# Side-chain choices in a minibinder against YbeY

The target is the endoribonuclease YbeY, from the Terrabacteria group: MAVLIDNRQDIMVISHDVKAFVEKIVKAVLDYEKWDEDFEVSISFVDNKEIQTLNKEYRNIDAPTDVLSFPMLEYDEEVSDDEILSDEEYIDAEMPLGDIVISTEKAIEQAKEYGHSQEREIAFLLVHGMLHLLGYDHLNAEDEKIMFQKQDEILNVLNIKR

The starting design is a 94-residue minibinder: HKKTRAEIEAEVAFELKAARVRFEFRIRVDTRLLANAYALYPVLAARYAAGDGDPDELARQMQAVLRDIPRFERRMLRAERDYRKKVRRILRKL

Predicted starting complex, target first:
């Protein structure tokens, strides 16, 4: 398991303890979803300005958001063994899941709004981003309910609530 | 009903931009991680040589940096190949 942290902001301190916390959350999501592959994920902590720029350019939405994800697994592409087998870097390497981008500025705002700790809000956004990398979405009410149920169950397993 | 040629071209242009943005973001991530690793290693090595800190912990951190550098380089190579594959798939829609 490889969790790569790219800290691009100074609003929230990303200490060694935060890195260990992030790794714990990522592992909990994979264990809950019963993934037994060795994996790689990158997590970028940014501010509202940077995530707004990405959101505008990637999704054509000129507004800050709390989390963006860039899945490496294109589920319509996962059946092409020839493409995977021709990439020698995958033979004995960790499976790349993709990238998660979190605005710590937005997380702080939402933690205040919802009455949660900043730690719990970061955990929620990480779980949410991870589920997106694993192929879940919330484009309709049914999928949204399933995804939020999974998020709640994973956070309970992690004992992050009070 | 089938999409018009103009609708297909607009979708392709949007998808190419999204693929480029995603690719450029990954290169920025790996470039920063690599730069941080190159900046950190000589600091750790100097502390180790000077006996400044726990030598076992410093050695573990130095080994982690040496392991991470080729990992970040491989990520950049993979990102470029994946981008080229994605662009080819998008262009086949034309």
């Amino acid at each position: 398991m490889a969790v790569l942290i790219d800290n691009r902001q100074d609003i929230m301190v990303i200490s060694h303890d935060v890195k260990a916390f992030v790794e714990k959350i990522v592992k909990a999501v994979l264990d809950y979803e019963k993934w037994d592959e060795d994996f790689e994920v990158s997590i970028s902590f940014v501010d509202n300005k940077e995530i707004q720029t990405l959101n505008k350019e990637y999704r054509n939405i000129d507004a800050p958001t709390d989390v963006l994800s860039f899945p490496m697994l294109e589920y319509d592409e996962e059946v092409s063994d020839d493409e995977i087998l021709s990439d020698e870097e995958y033979i004995d390497a960790e499976m790349p899941l993709g990238d998660i981008v979190i605005s710590t500025e937005k997380a702080i705002e939402q933690a205040k709004e919802y009455g949660h700790s900043q730690e719990r809000e970061i955990a929620f956004l990480l779980v949410h981003g991870m589920l997106h990398l694993l192929g879940y979405d919330h484009l309709n009410a049914e999928d949204e309910k399933i995804m939020f149920q999974k998020q709640d169950e994973i956070l309970n397993v992690l004992n992050i609530k009070r | 009903h089938k999409k018009t040629r103009a609708e297909i071209e607009a979708e392709v242009a949007f998808e190419l931009k999204a693929a480029r943005v995603r690719f450029e973001f990954r290169i920025r991530v790996d470039t920063r991680l690599l730069a941080n690793a190159y900046a950190l290693y000589p600091v750790l090595a100097a502390r180790y040589a000077a006996g400044d800190g726990d030598p076992d912990e410093l050695a573990r951190q130095m080994q982690a940096v040496l392991r991470d550098i080729p990992r970040f380089e491989r990520r950049m190579l993979r990102a470029e190949r994946d981008y080229r594959k994605k662009v080819r798939r998008i262009l086949r829609k034309l």

The site spans target strands carrying L4, F70 and V101 among the acidic D6, E40 and D99, and a helix carrying L54, E57 and Y58. The binder's first helix lies across both regions, while its second presents basic side chains to target acids.

Every structure and binding outcome here is computed, and none is measured. Each step modifies the best design so far, and its substitutions carry forward only if it comes out ahead.

## A18→Q

Binder A18, in the first helix, rests against target Y58. What does a longer, polar side chain do here?

Predicted binding is improved, and Q18 is kept. Glutamine still touches Y58 and adds a hydrogen bond to its backbone, which probably explains the gain.

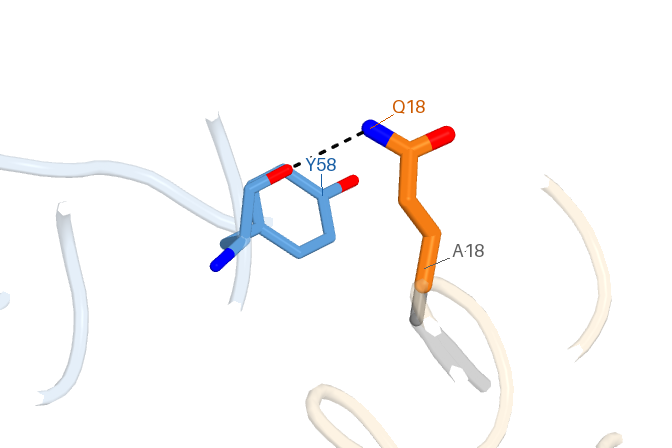
A18→Q beside target Y58, with the old side chain gray, the new one orange and the target blue. Dashes in these pictures mark polar contacts in a single prediction; the text counts only contacts that most of the models share.

## L33→K

Further along that helix, binder L33 contacts target L4 and D6. How does lysine fare beside a leucine and an acid?

It comes out behind in the prediction. K33 hydrogen-bonds to the backbone of target I5 but gives up both original contacts, apparently a poor exchange.

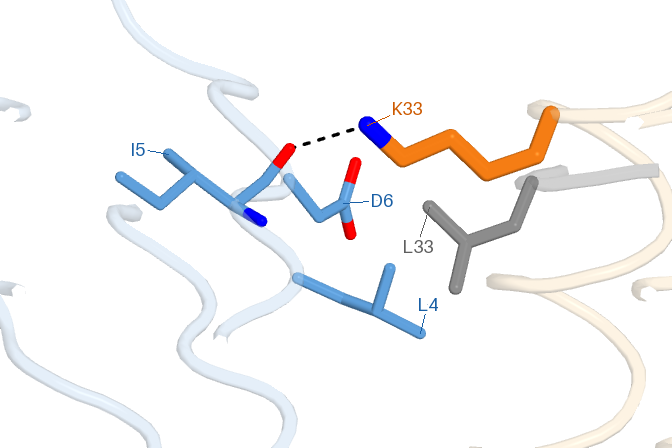
L33→K with target L4, I5 and D6.

## R71→E and R78→K

In the binder's second helix, R71 touches target L4 and forms salt bridges with E40 and E94, while R78 lies against target P96. What follows from reversing one charge and conserving the other?

Predicted binding is reduced. E71 has no lasting contact, and K78 only grazes target E89 and P96. An acid facing acids is a plausible cause, though the two substitutions are not separated.

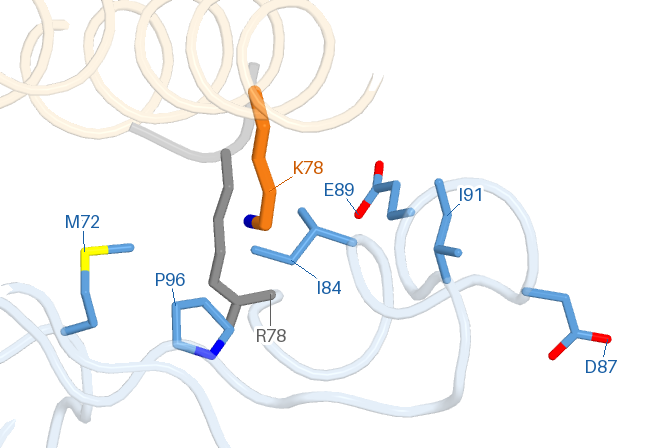
R78→K amid target residues including M72, E89 and P96.

## F14→R and K17→R

Early in the first helix, binder F14 brushes target Y58 and N60, and binder K17 leans on target E57. Do arginines make a difference?

Predicted binding is essentially unchanged, so neither is kept. R17 hydrogen-bonds to the backbone of target E57, while R14 finds no stable partner. The light contacts of F14 seem dispensable.

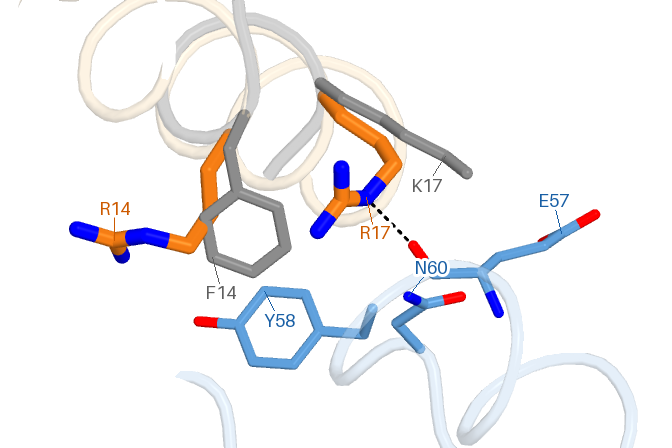
F14→R and K17→R near target E57, Y58 and N60.

## R22→K

Binder R22 touches target Y58 and F70, hydrogen-bonds to the P71 backbone and pairs with E74. How does lysine compare?

The two finish about level in the prediction, and R22 stays. K22 retains the contacts with target F70 and P71, suggesting that the E74 salt bridge adds little.

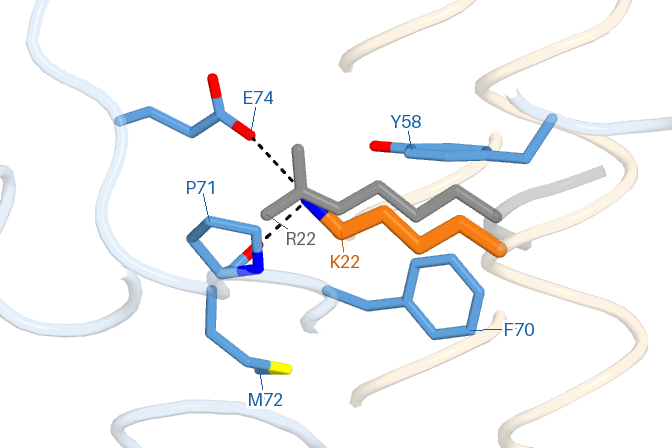
R22→K with target Y58, F70, P71 and E74.

## R32→S and L33→K

Binder R32 forms a salt bridge with target D6 and lies against target R8 despite their like charges. What if it becomes serine while binder L33, on target L4 and D6, becomes lysine?

The pair is predicted to diminish binding greatly. S32 holds no steady contact, while K33 touches target D6 and bonds to the I5 backbone. Since L33→K alone costs less, losing the arginine probably adds to the damage.

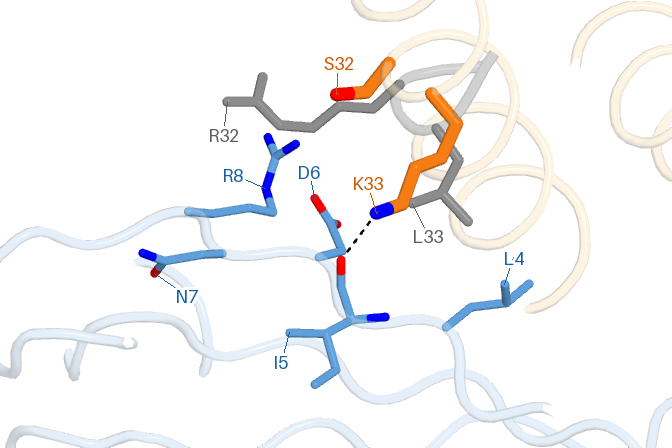
R32→S and L33→K along target L4 through R8.

## F14→R and D30→N

Binder F14 only skims target Y58 and N60, and binder D30 has no regular partner. Does making both positions more positive matter?

The prediction hardly moves, and neither substitution is retained. Neither new side chain engages the target steadily, which may be why.

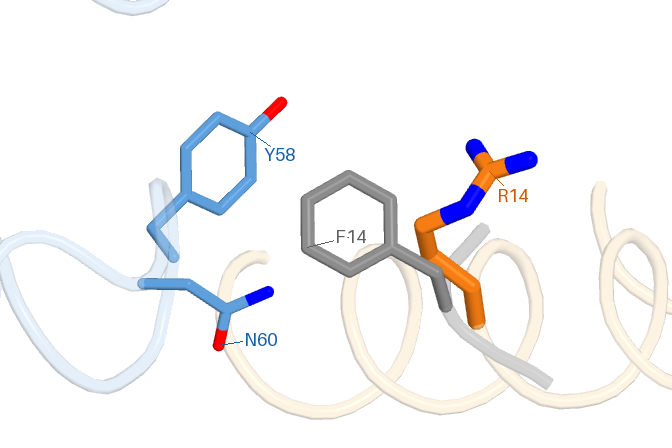
F14→R near target Y58 and N60.

## R26→Y and R89→Y

Binder R26 bonds to the backbone of target F70, touches M72 and pairs with D99. Binder R89, late in the second helix, currently has no stable contact. What do two tyrosines bring?

They are computed to be strongly unfavorable. Y26 reaches the same target residues but cannot form the salt bridge, and Y89 meets target E77. Lost charge may contribute, but that bridge also vanishes in the previous step at no evident cost, so the explanation is incomplete.

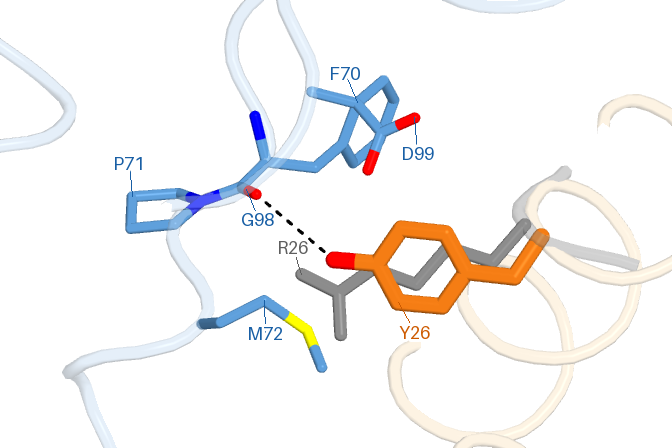
R26→Y with target F70, M72 and D99.

## F25→A and R32→D

Binder F25 nestles among target L54, F70, D99 and V101, while binder R32 engages target D6 and R8. What happens with a methyl group at one position and an acid at the other?

The design falls far behind in the prediction. It cannot be placed reliably on the target, so its contacts are unknown. Vacating a largely hydrophobic patch and setting an acid near D6 could both contribute.

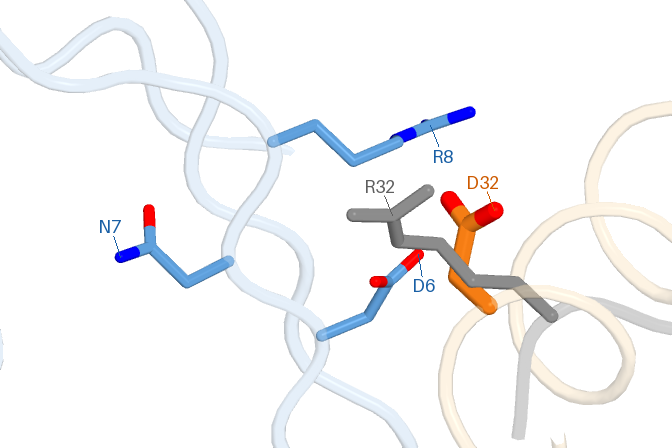
R32→D with target D6, N7 and R8.

## Q18→F and R32→Y

Binder Q18 bonds to the backbone of target Y58, and binder R32 pairs with target D6. How do aromatic rings serve in their place?

Predicted binding is sharply reduced. F18 still touches Y58, and Y32 lies along target D6, N7 and R8, bonding to the N7 backbone. These contacts apparently cannot replace the original hydrogen bond and salt bridge.

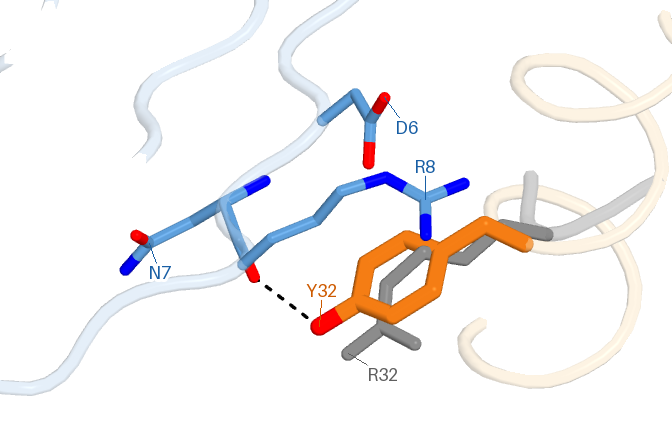
R32→Y beside target D6, N7 and R8.

## F14→E and L33→R

Binder F14 lightly meets target Y58 and N60, and binder L33 sits on target L4 and D6. What if both become charged?

Predicted binding stays about the same, and neither is adopted. E14 hydrogen-bonds to target N60, and R33 to target S42 and the L4 backbone. Unlike lysine, arginine also preserves packing against L4, which may explain why it is tolerated.

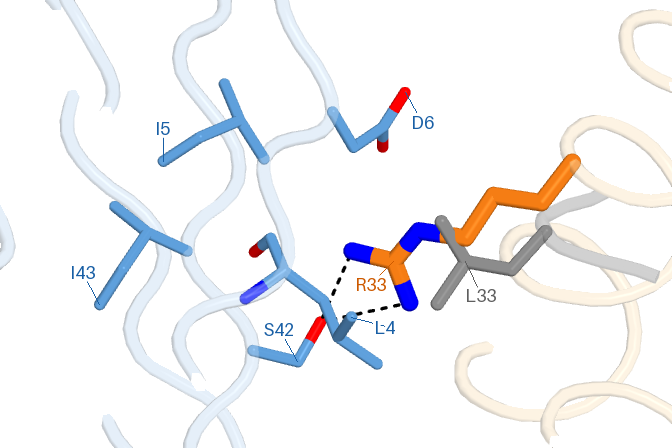
L33→R with target L4, D6 and S42.

## F25→W and L77→V

Binder F25 contacts target L54, F70, D99 and V101, whereas L77 in the binder's second helix has no steady partner. How does a larger ring fare, alongside a smaller aliphatic residue?

The pair is predicted to boost binding, and both carry forward. W25 keeps target L54, F70 and V101, leaves D99, and reaches R8, S44, V46 and E50. V77 stays off the interface, so the broader ring is the likelier cause, although it is not tested alone.

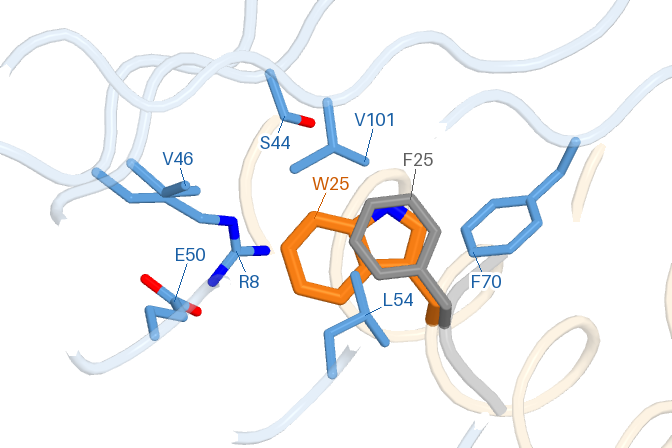
F25→W among target R8, S44, V46, E50, L54, F70 and V101.

## W25→H and R75→M

Binder W25 covers that broad patch, and binder R75 touches target L4 and pairs with E40 and D99. What comes of histidine and methionine here?

They are computed to be unfavorable. H25 hydrogen-bonds to target S44 but no longer reaches V46 or L54. M75 touches target L4 and E40 without salt bridges. Reduced coverage, lost charge or both may be responsible.

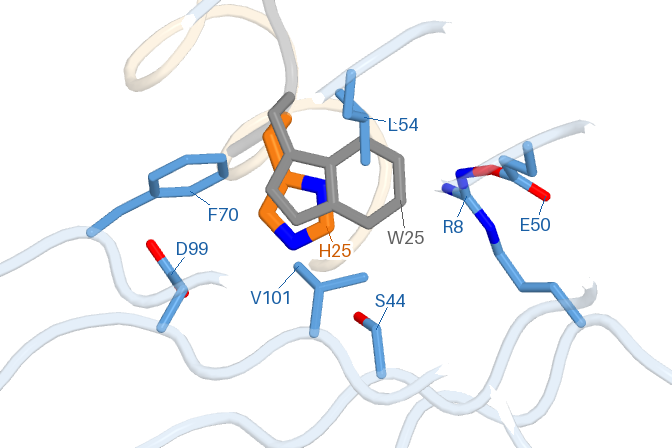
W25→H with target S44, L54, F70, D99 and V101.

## F14→I and R71→H

Binder F14 grazes target Y58 and N60, while binder R71 pairs with target E40 and E94. Do smaller side chains shift the balance?

There is little predicted change, and the best design so far stands. I14 makes no lasting contact, and H71 hydrogen-bonds to E40. Position 71 may need only a partner compatible with acids, rather than a full positive charge.

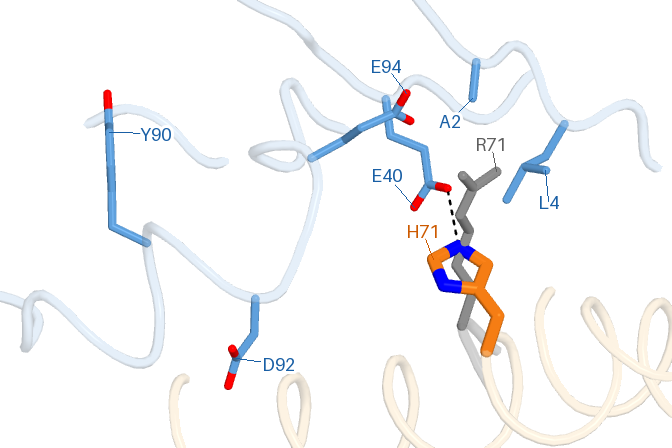
R71→H near target L4, E40 and E94.

## Q18→W and V29→H

Binder Q18 bonds to the backbone of target Y58, and binder V29 rests on target D6. How does the first helix respond to extra bulk at both?

This variant comes out far behind in the prediction. W18 touches Y58 without the hydrogen bond, and H29 bonds to target S42. The binder shifts, its R22 leaving target F70 and its W25 leaving target V46, which suggests that the larger residues disturb the fit.

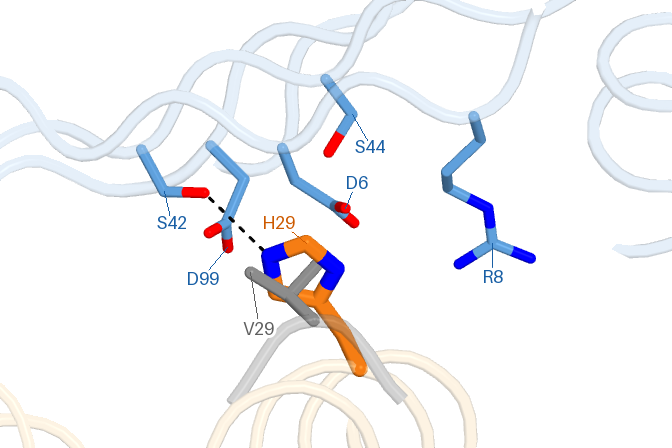
V29→H with target D6, S42 and D99.

## V21→K and R81→K

Binder V21 sits against target E57 and Y58, while binder R81 just reaches target S86. What is the effect of two lysines?

Predicted binding is greatly reduced. K21 hydrogen-bonds with E57 and Y58, and K81 has no stable partner. Binder Q18 loses its hold on target Y58, so the long K21 may be displacing a useful neighbor.

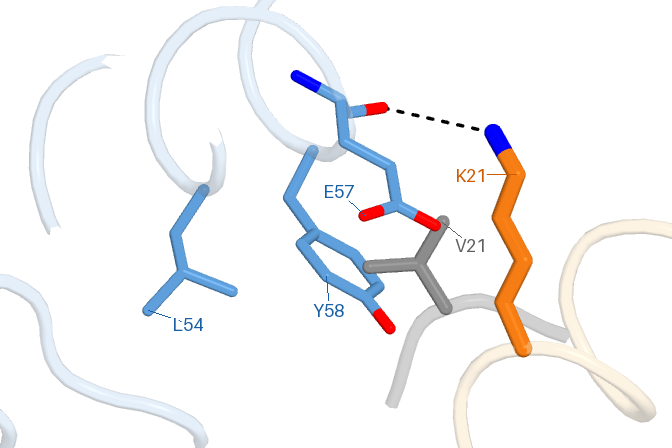
V21→K beside target L54, E57 and Y58.

## R22→V and R89→K

Binder R22 touches target Y58 and F70 and bonds to the P71 backbone, and binder R89 now pairs with target E77. Where do valine and lysine leave the design?

It comes out ahead in the prediction, and both are kept. V22 contacts both aromatics without the hydrogen bond, while K89 pairs with target D76. Binder R78 and D82 also gain contact with target M72. A compact hydrophobic residue may suit the aromatic surface, but neither substitution can take sole credit.

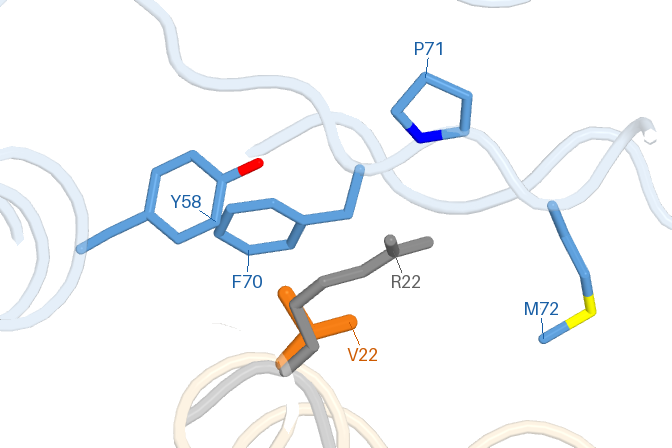
R22→V with target Y58, F70, P71 and M72.

## The resulting design and what YbeY asks of a binder

The best design overall carries A18→Q, R22→V, F25→W, L77→V and R89→K. Its interface is modelled with confidence, and its predicted binding is far better than that of the start.

Its sequence is: HKKTRAEIEAEVAFELKQARVVFEWRIRVDTRLLANAYALYPVLAARYAAGDGDPDELARQMQAVLRDIPRFERRMVRAERDYRKKVRKILRKL

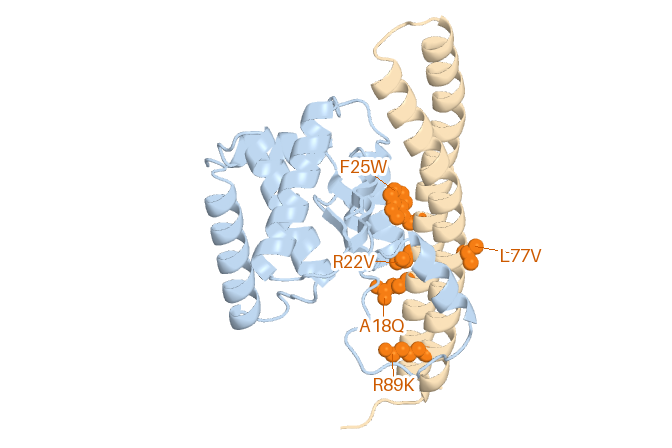
The final complex, with the target pale blue, the binder pale orange and side chains that differ from the start as orange spheres.

On the binder's first helix, the predictions favor a large aromatic at 25 against target L54, F70 and V101, and glutamine at 18 to bond with the backbone of target Y58. They favor compact hydrophobic residues at 21, 22 and 29, arginines at 26 and 32 facing target D99 and D6, and a side chain at 33 that stays against target L4. On the second helix, they favor basic residues at 71, 75 and 78 facing the acids around target E40, with histidine tolerated at 71. Binder position 14 accepts varied chemistry.

Many of these preferences rest on paired substitutions and remain inferences. With that caution, the predictions argue against shrinking binder position 25, putting bulky rings at 18 or 29, placing lysine at 21 or 33, removing the arginines at 26 or 32, and turning acids toward the target's acids at 32 or 71.